The binder covered a surface of TsaE, a tRNA threonylcarbamoyladenosine biosynthesis protein from Clostridia, made largely of loops with charged helices alongside. All structures and changes in binding described here were computed, not measured.

Target sequence: MEIIFETQSVEQTEKLGASLGKLLFEGDFLALTGDLGAGKTAFTRGIARGLGMDELITSPTFTIINEYHDPVALAHMDAYRLKSLEELENIGFDDYLQGFIVVMEWADKVKEMLPTDVLWIDFTVLEDGRRRIRFTSDSPHYDKMIGELSK

Starting minibinder, 89 residues: SRYEFSPKELTPEEQREKEIYEHLFFDLEEAAREYAEYKAAGNEEYARAPEKEIEVIFRAIEKNLEEMRRLFPPEDIAYILETIERLRQ

Modelled complex:
């Protein structure tokens, strides 16, 4: 299943993330891909708002994983600086696949480490400065989720 | 329009490290643009996250500046530092 949204501002991108965040449960895995500066971090801030989190989300570019625990467990990850799949294993990536909602930026860099079913979200900067946010899934669970997002 | 970093003869490992710092700098520019957008809209609450992101990135660059000087030509370092100084104002 594929659904496409376009946003015209950082606020609209955060609001779309918030709408998705209201639909997430522990064990959900969001795999973010696409252009630098196309809104991946702003979208993740939106997700956190939709989950009811009060903490300020910051990019995990250097930390690789930032954890947030209240009111739900969220792991915000960035695969950009990983040197190898072994590095991801050594920081305990597999431990986050249960009990956490996971949002991973640059997830295509570590595609072979991901769960069988993930929600792919691709971000593109359009010629006029708008963002295109493409949701794709091959899973009944995520198909239902993104179907609800489009209502 | 993103800043274009100059090429430099580097080993594959050094080039990969340089690209990580380039990514960090582009994150800084994105956070700065988002901050400015929220401030112009009068949205002080939503501006808090990009403001924190800018500060976190400043500290990361400052901590790693010696390594960055080894990986980037001097003109690119000057641009990065000028950008940081401008954003602190």

The binder's first helix ran from the target's R81 and K83, past F62, Y80, W106 and the loop holding L36 and G37, to V10 and E14. Its second helix lay against the target's R45 and R49 and the loop from L56 to S59. In each round a script altered the best design so far, called the reference.

Round 1 combined R2F and H23Y. The binder's R2, in a loop, had only grazed target L36, while H23 on the first helix had rested against target L36, Y80 and W106. The predicted effect was positive, and both substitutions entered the reference. F2 lay against target L36 and G37. Y23 kept the histidine's partners, reached target T61 and D78, and formed hydrogen bonds with D78 and W106. The longer ring and its hydroxyl probably suited this partly aromatic, partly polar pocket, although the round did not separate the two substitutions.

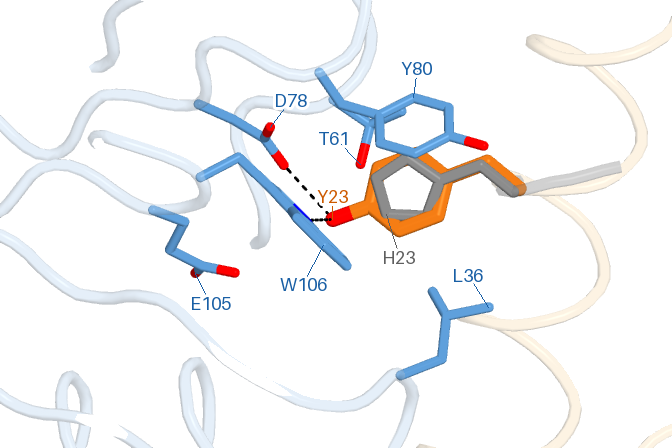
H23Y among target L36, T61, D78, Y80, E105 and W106, with the old side chain gray, the new one orange and target residues blue. Dashes in these pictures mark polar contacts in a single prediction; the text follows the consensus of the predictions, so the two can differ.

Round 2 paired E37I with E53R. On the first helix, E37 had touched target V10 and hydrogen-bonded to its backbone. On the second, E53 had met target T58 and S59, bonding to the backbone of S59. The result was a large predicted loss, and the reference stood. The variant could not be placed reliably on the target, so its contacts were unknown. Losing two acceptors for backbone hydrogen bonds may have hurt, as may bringing an arginine near target R45.

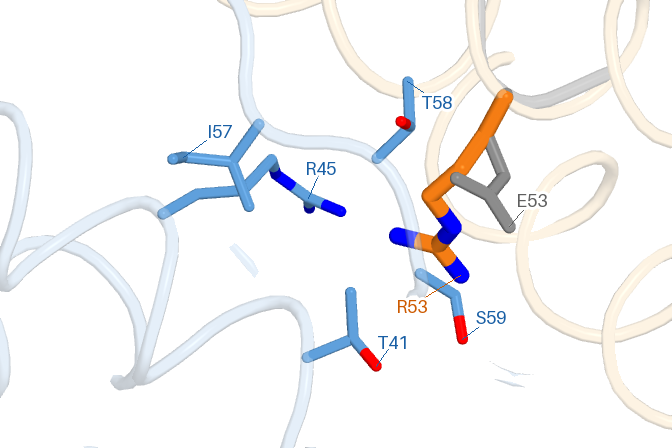
E53R, overlaid on the reference pose, with target T41, R45, I57, T58 and S59.

Round 3 tried Y23Q with E53R. Y23 had occupied the pocket around target D78, Y80 and W106, and E53 had held the backbone of target S59. By the model, this variant was far less likely to bind, and it was dropped. No dependable arrangement of the complex emerged. E53R was common to this round and the previous one, which cast suspicion on it, but removing the tyrosine ring could also have been costly.

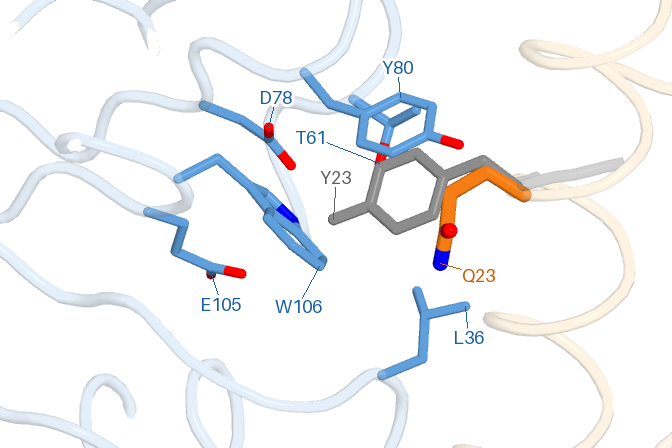
Y23Q, overlaid on the reference pose, with target L36, T61, D78, Y80, E105 and W106.

Round 4 made the single substitution A49D on the second helix, where alanine had sat against target R45. The predicted effect was negative, so alanine stayed. D49 still touched R45 and formed a salt bridge with target R49, but it also came close to the like charge of target E14, and binder R48 lost contact with target L56. A larger, charged side chain seemed to cost more among these mixed charges than the salt bridge repaid.

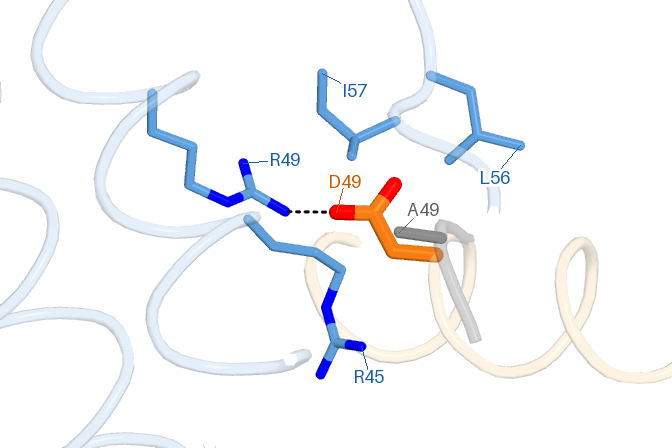
A49D beside target R45, R49, L56 and I57.

Round 5 reversed a charge on the first helix with D27K. The aspartate had hydrogen-bonded to target T61. A predicted gain followed, and K27 was carried forward. The lysine bonded instead to target T41 and S59, probably helped by its reach and perhaps by the negative charge of nearby target E105. Contacts also shifted elsewhere: binder F26, P50 and A60 met target G37, R45 and F62, respectively, while binder F2, E30 and E53 each gave up a contact.

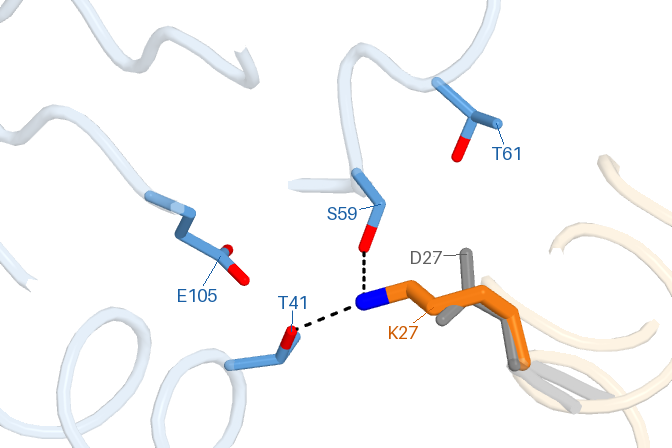
D27K with target T41, S59, T61 and E105.

Round 6 brought together E37K and E53G, replacing the glutamates that had bonded to the backbone of target V10 and to target S59. Predicted binding was about the same, and the reference was retained. K37 only brushed target V10, G53 scarcely reached target T58, and binder K27 lost its bond to S59. Both glutamates therefore looked dispensable, suggesting that the loss in round 2 came more from the residues introduced than from those removed.

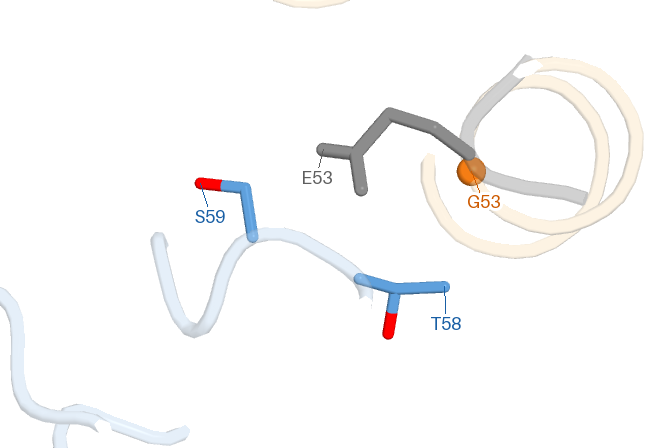
E53G next to target T58 and S59.

Round 7 shortened a side chain on the first helix with E13D. E13 had formed a salt bridge with target K83. The predicted effect was neutral, and the substitution was not kept. D13 found no lasting partner, so the bridge appeared to contribute little, as is common for charge pairs exposed to water.

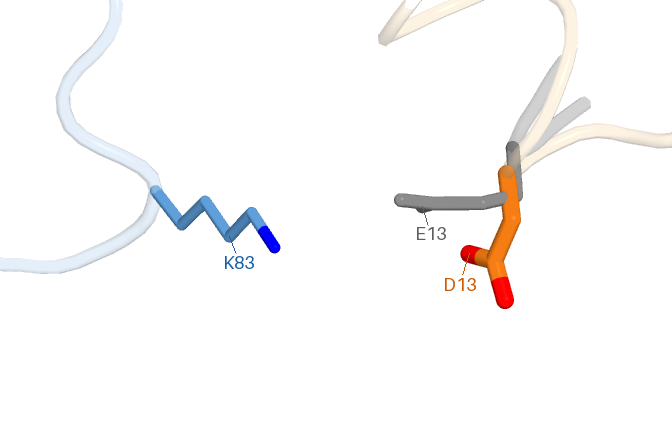
E13D near target K83.

Round 8 placed K52M and V56Y on the second helix. K52 had lain along target L56 and T58, and V56 had touched T58. The variant was about as likely to bind, by the model, and was set aside. M52 preserved the lysine's contacts, suggesting that these relied on chain length more than charge. Y56 made no consistent contact despite its size.

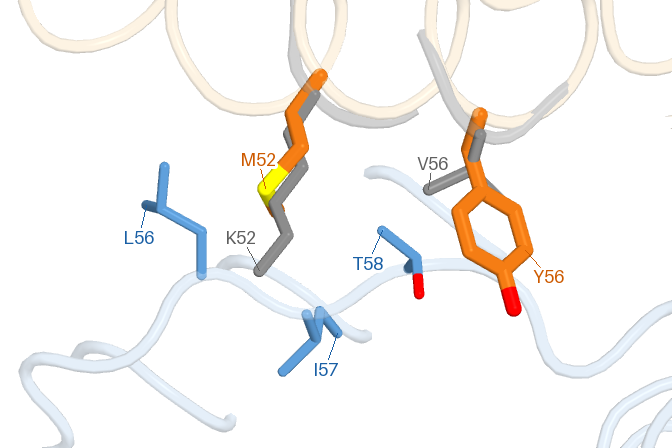
K52M and V56Y alongside target L56, I57 and T58.

Round 9 combined Y23Q with P50D. Y23 had bonded to target D78 and W106 within its pocket, and P50, on the second helix, had leaned on target R45. The predicted effect was strongly negative, and neither was adopted. Q23 still touched target Y80 and W106 but lost the hydrogen bonds and the contacts with L36, T61 and D78. New salt bridges, from D50 to target R45 and from binder K27 to target E105, did not compensate. Both variants carrying Y23Q had now fared badly, which pointed to the tyrosine, though neither changed it alone.

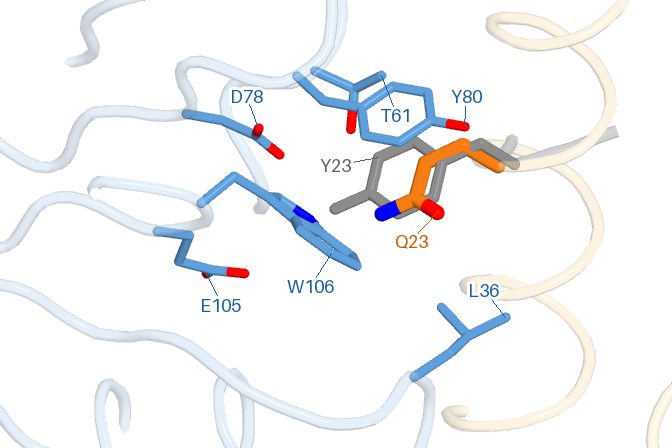
Y23Q amid target L36, T61, D78, Y80, E105 and W106.

Round 10 introduced F26H and A49G. F26, on the first helix, had covered target L36 and G37, and A49 had touched target R45. By the model, this design was more likely to bind, and it became the reference. H26 kept only L36, and G49 made just glancing contact with target R45 and L56. Meanwhile, binder F2 regained target L36 and binder E30 regained target G37. Smaller side chains may have let the helices settle more comfortably, but neither substitution could be credited separately.

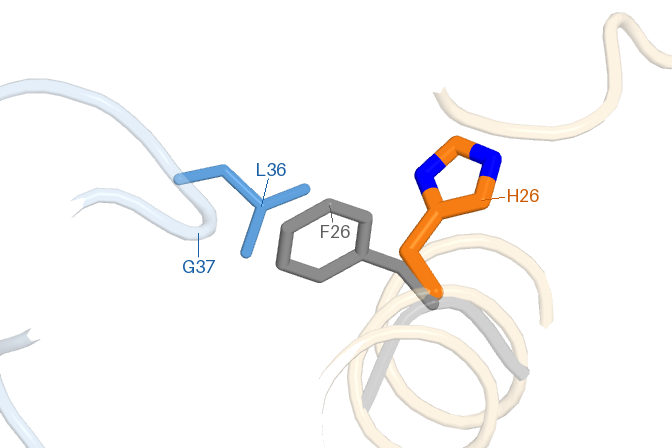
F26H beside target L36 and G37.

Round 11 tested N43Y and Y46Q. N43, in the loop between the helices, had hardly reached target E11, while Y46 had rested on target E14 and R49. There was no clear predicted gain or loss, and the reference remained. Y43 settled against E11, whereas Q46 had no stable partner, and the salt bridge from binder E45 to target R49 disappeared. Contact gained in one place may have offset contact lost in another.

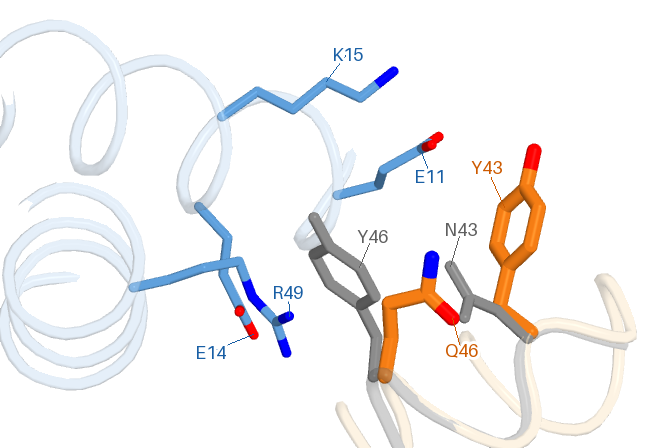
Y46Q and N43Y with target E11, E14, K15 and R49.

Round 12 made F2M and Y38F. F2 had touched target L36 and G37. Y38, on the first helix, had hydrogen-bonded to target E14 and to the backbone of V10 and E11. Predicted binding hardly moved, and both were left behind. M2 retained L36, and F38 lay against V10, E11 and E14 without the hydroxyl's bonds. The ring may have been sufficient, or a new bond from binder N43 to target E11 may have compensated.

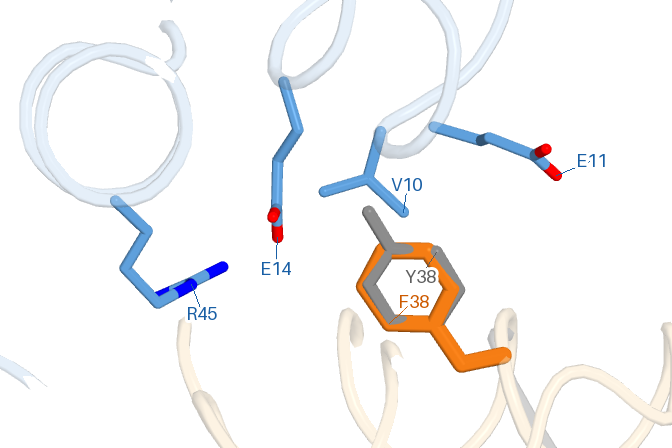
Y38F with target V10, E11, E14 and R45.

Round 13 joined E19Q to G49K. E19, on the first helix, had only skimmed target Y80, and G49 had similarly faint contact with target R45 and L56. The pair gave a predicted loss and was discarded. Q19 stayed marginal. K49 touched R45 and formed a salt bridge with target E14, but approached the positive target R49, which lost its bridge to binder E45. This mirrored round 4: either charge at binder position 49 found both a partner and a repelling neighbor, making G49K the likelier cause.

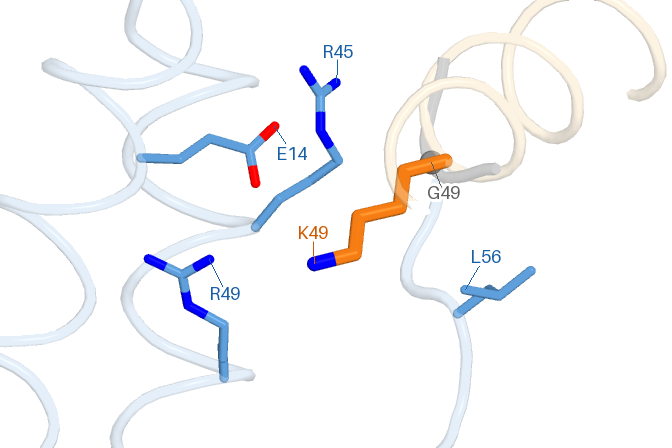
G49K among target E14, R45, R49 and L56.

Round 14 removed two charges through E34Q and R48L. E34, on the first helix, had touched target V10 and formed a salt bridge with target R45, while R48, on the second, had grazed target L56. The predicted effect was negligible, leaving the reference in place. Q34 kept V10 and hydrogen-bonded to R45, and L48 remained peripheral. A neutral polar partner apparently served R45 about as well as a charged one.

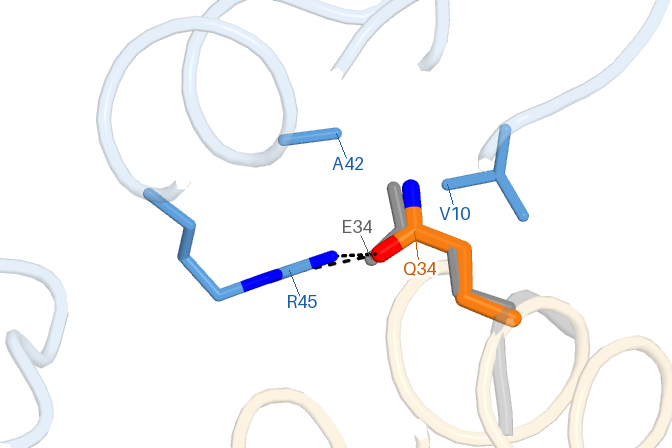
E34Q near target V10, A42 and R45.

Round 15 put L24K and E30Q on the first helix. L24 had nestled against target T61 and F62, and E30 against target G37. By the model, binding was about equally likely, and neither substitution was kept. K24 hydrogen-bonded to T61 while still lying on F62, and Q30 kept G37. The hydrocarbon portion of the lysine probably stood in for leucine.

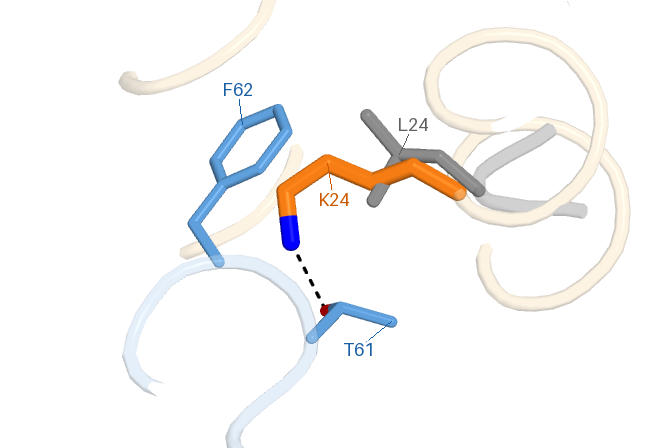
L24K beside target T61 and F62.

Round 16 made N64I on the second helix, where asparagine had been at the fringe of target F62. A large predicted loss resulted, and N64 was retained. I64 now pressed against F62, as did binder K63, but binder I20 lost F62 and binder F2 left target L36 and G37. The new hydrophobic contact may have drawn F62 toward the second helix at the expense of the first, although the contacts did not fully explain the size of the loss.

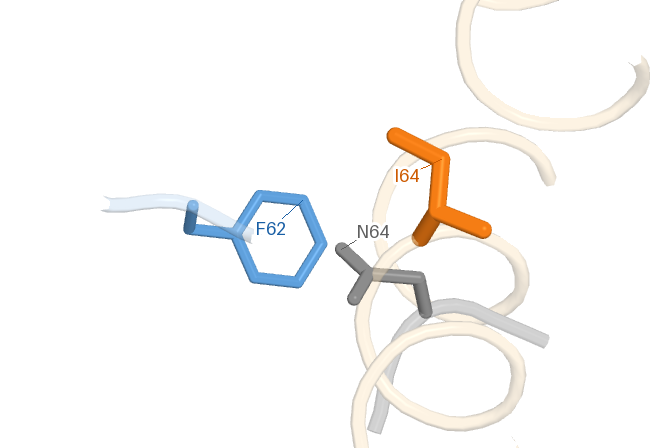
N64I next to target F62.

The best design overall was the reference from round 10, carrying R2F, H23Y, F26H, D27K and A49G. By the model, it was far more likely to bind than the starting design, and its interface was predicted with confidence.

Final sequence: SFYEFSPKELTPEEQREKEIYEYLFHKLEEAAREYAEYKAAGNEEYARGPEKEIEVIFRAIEKNLEEMRRLFPPEDIAYILETIERLRQ

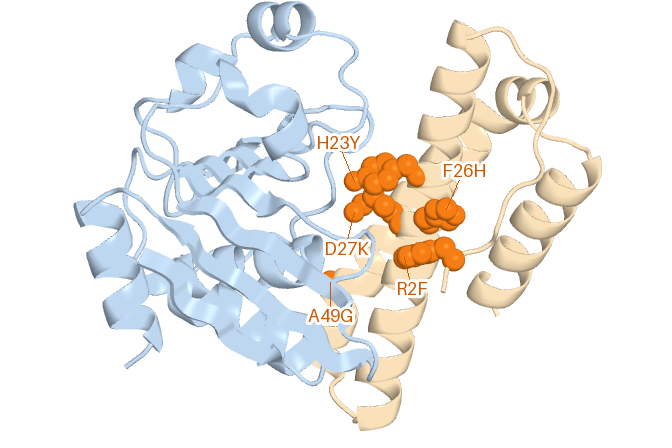
The whole final complex, with the target pale blue, the binder pale orange and side chains that differ from the start as orange spheres.

The predictions favored a binder anchored by the middle of its first helix. They preferred tyrosine at position 23, with its ring against target L36, Y80 and W106 and hydrogen bonds to D78 and W106. At position 27 they preferred a lysine reaching target T41 and S59, the only gain traced to a single substitution. Binder F2 and H26 covered target L36, though each arrived with another substitution. Binder I20, Y21 and L24 supplied nonpolar surface around target F62, and position 49 did best when small and uncharged.

The predictions were more permissive toward the edges, accepting methionine at binder positions 2 and 52, glutamine at 34, phenylalanine at 38, and the loss of polar contacts at 13, 37 and 53. They disfavored isoleucine at 64, either charge at 49, and the paired substitutions that included glutamine at 23, isoleucine at 37 or arginine at 53. They gave no reason to add a salt bridge or hydrophobic contact where it brought like charges together or displaced existing packing.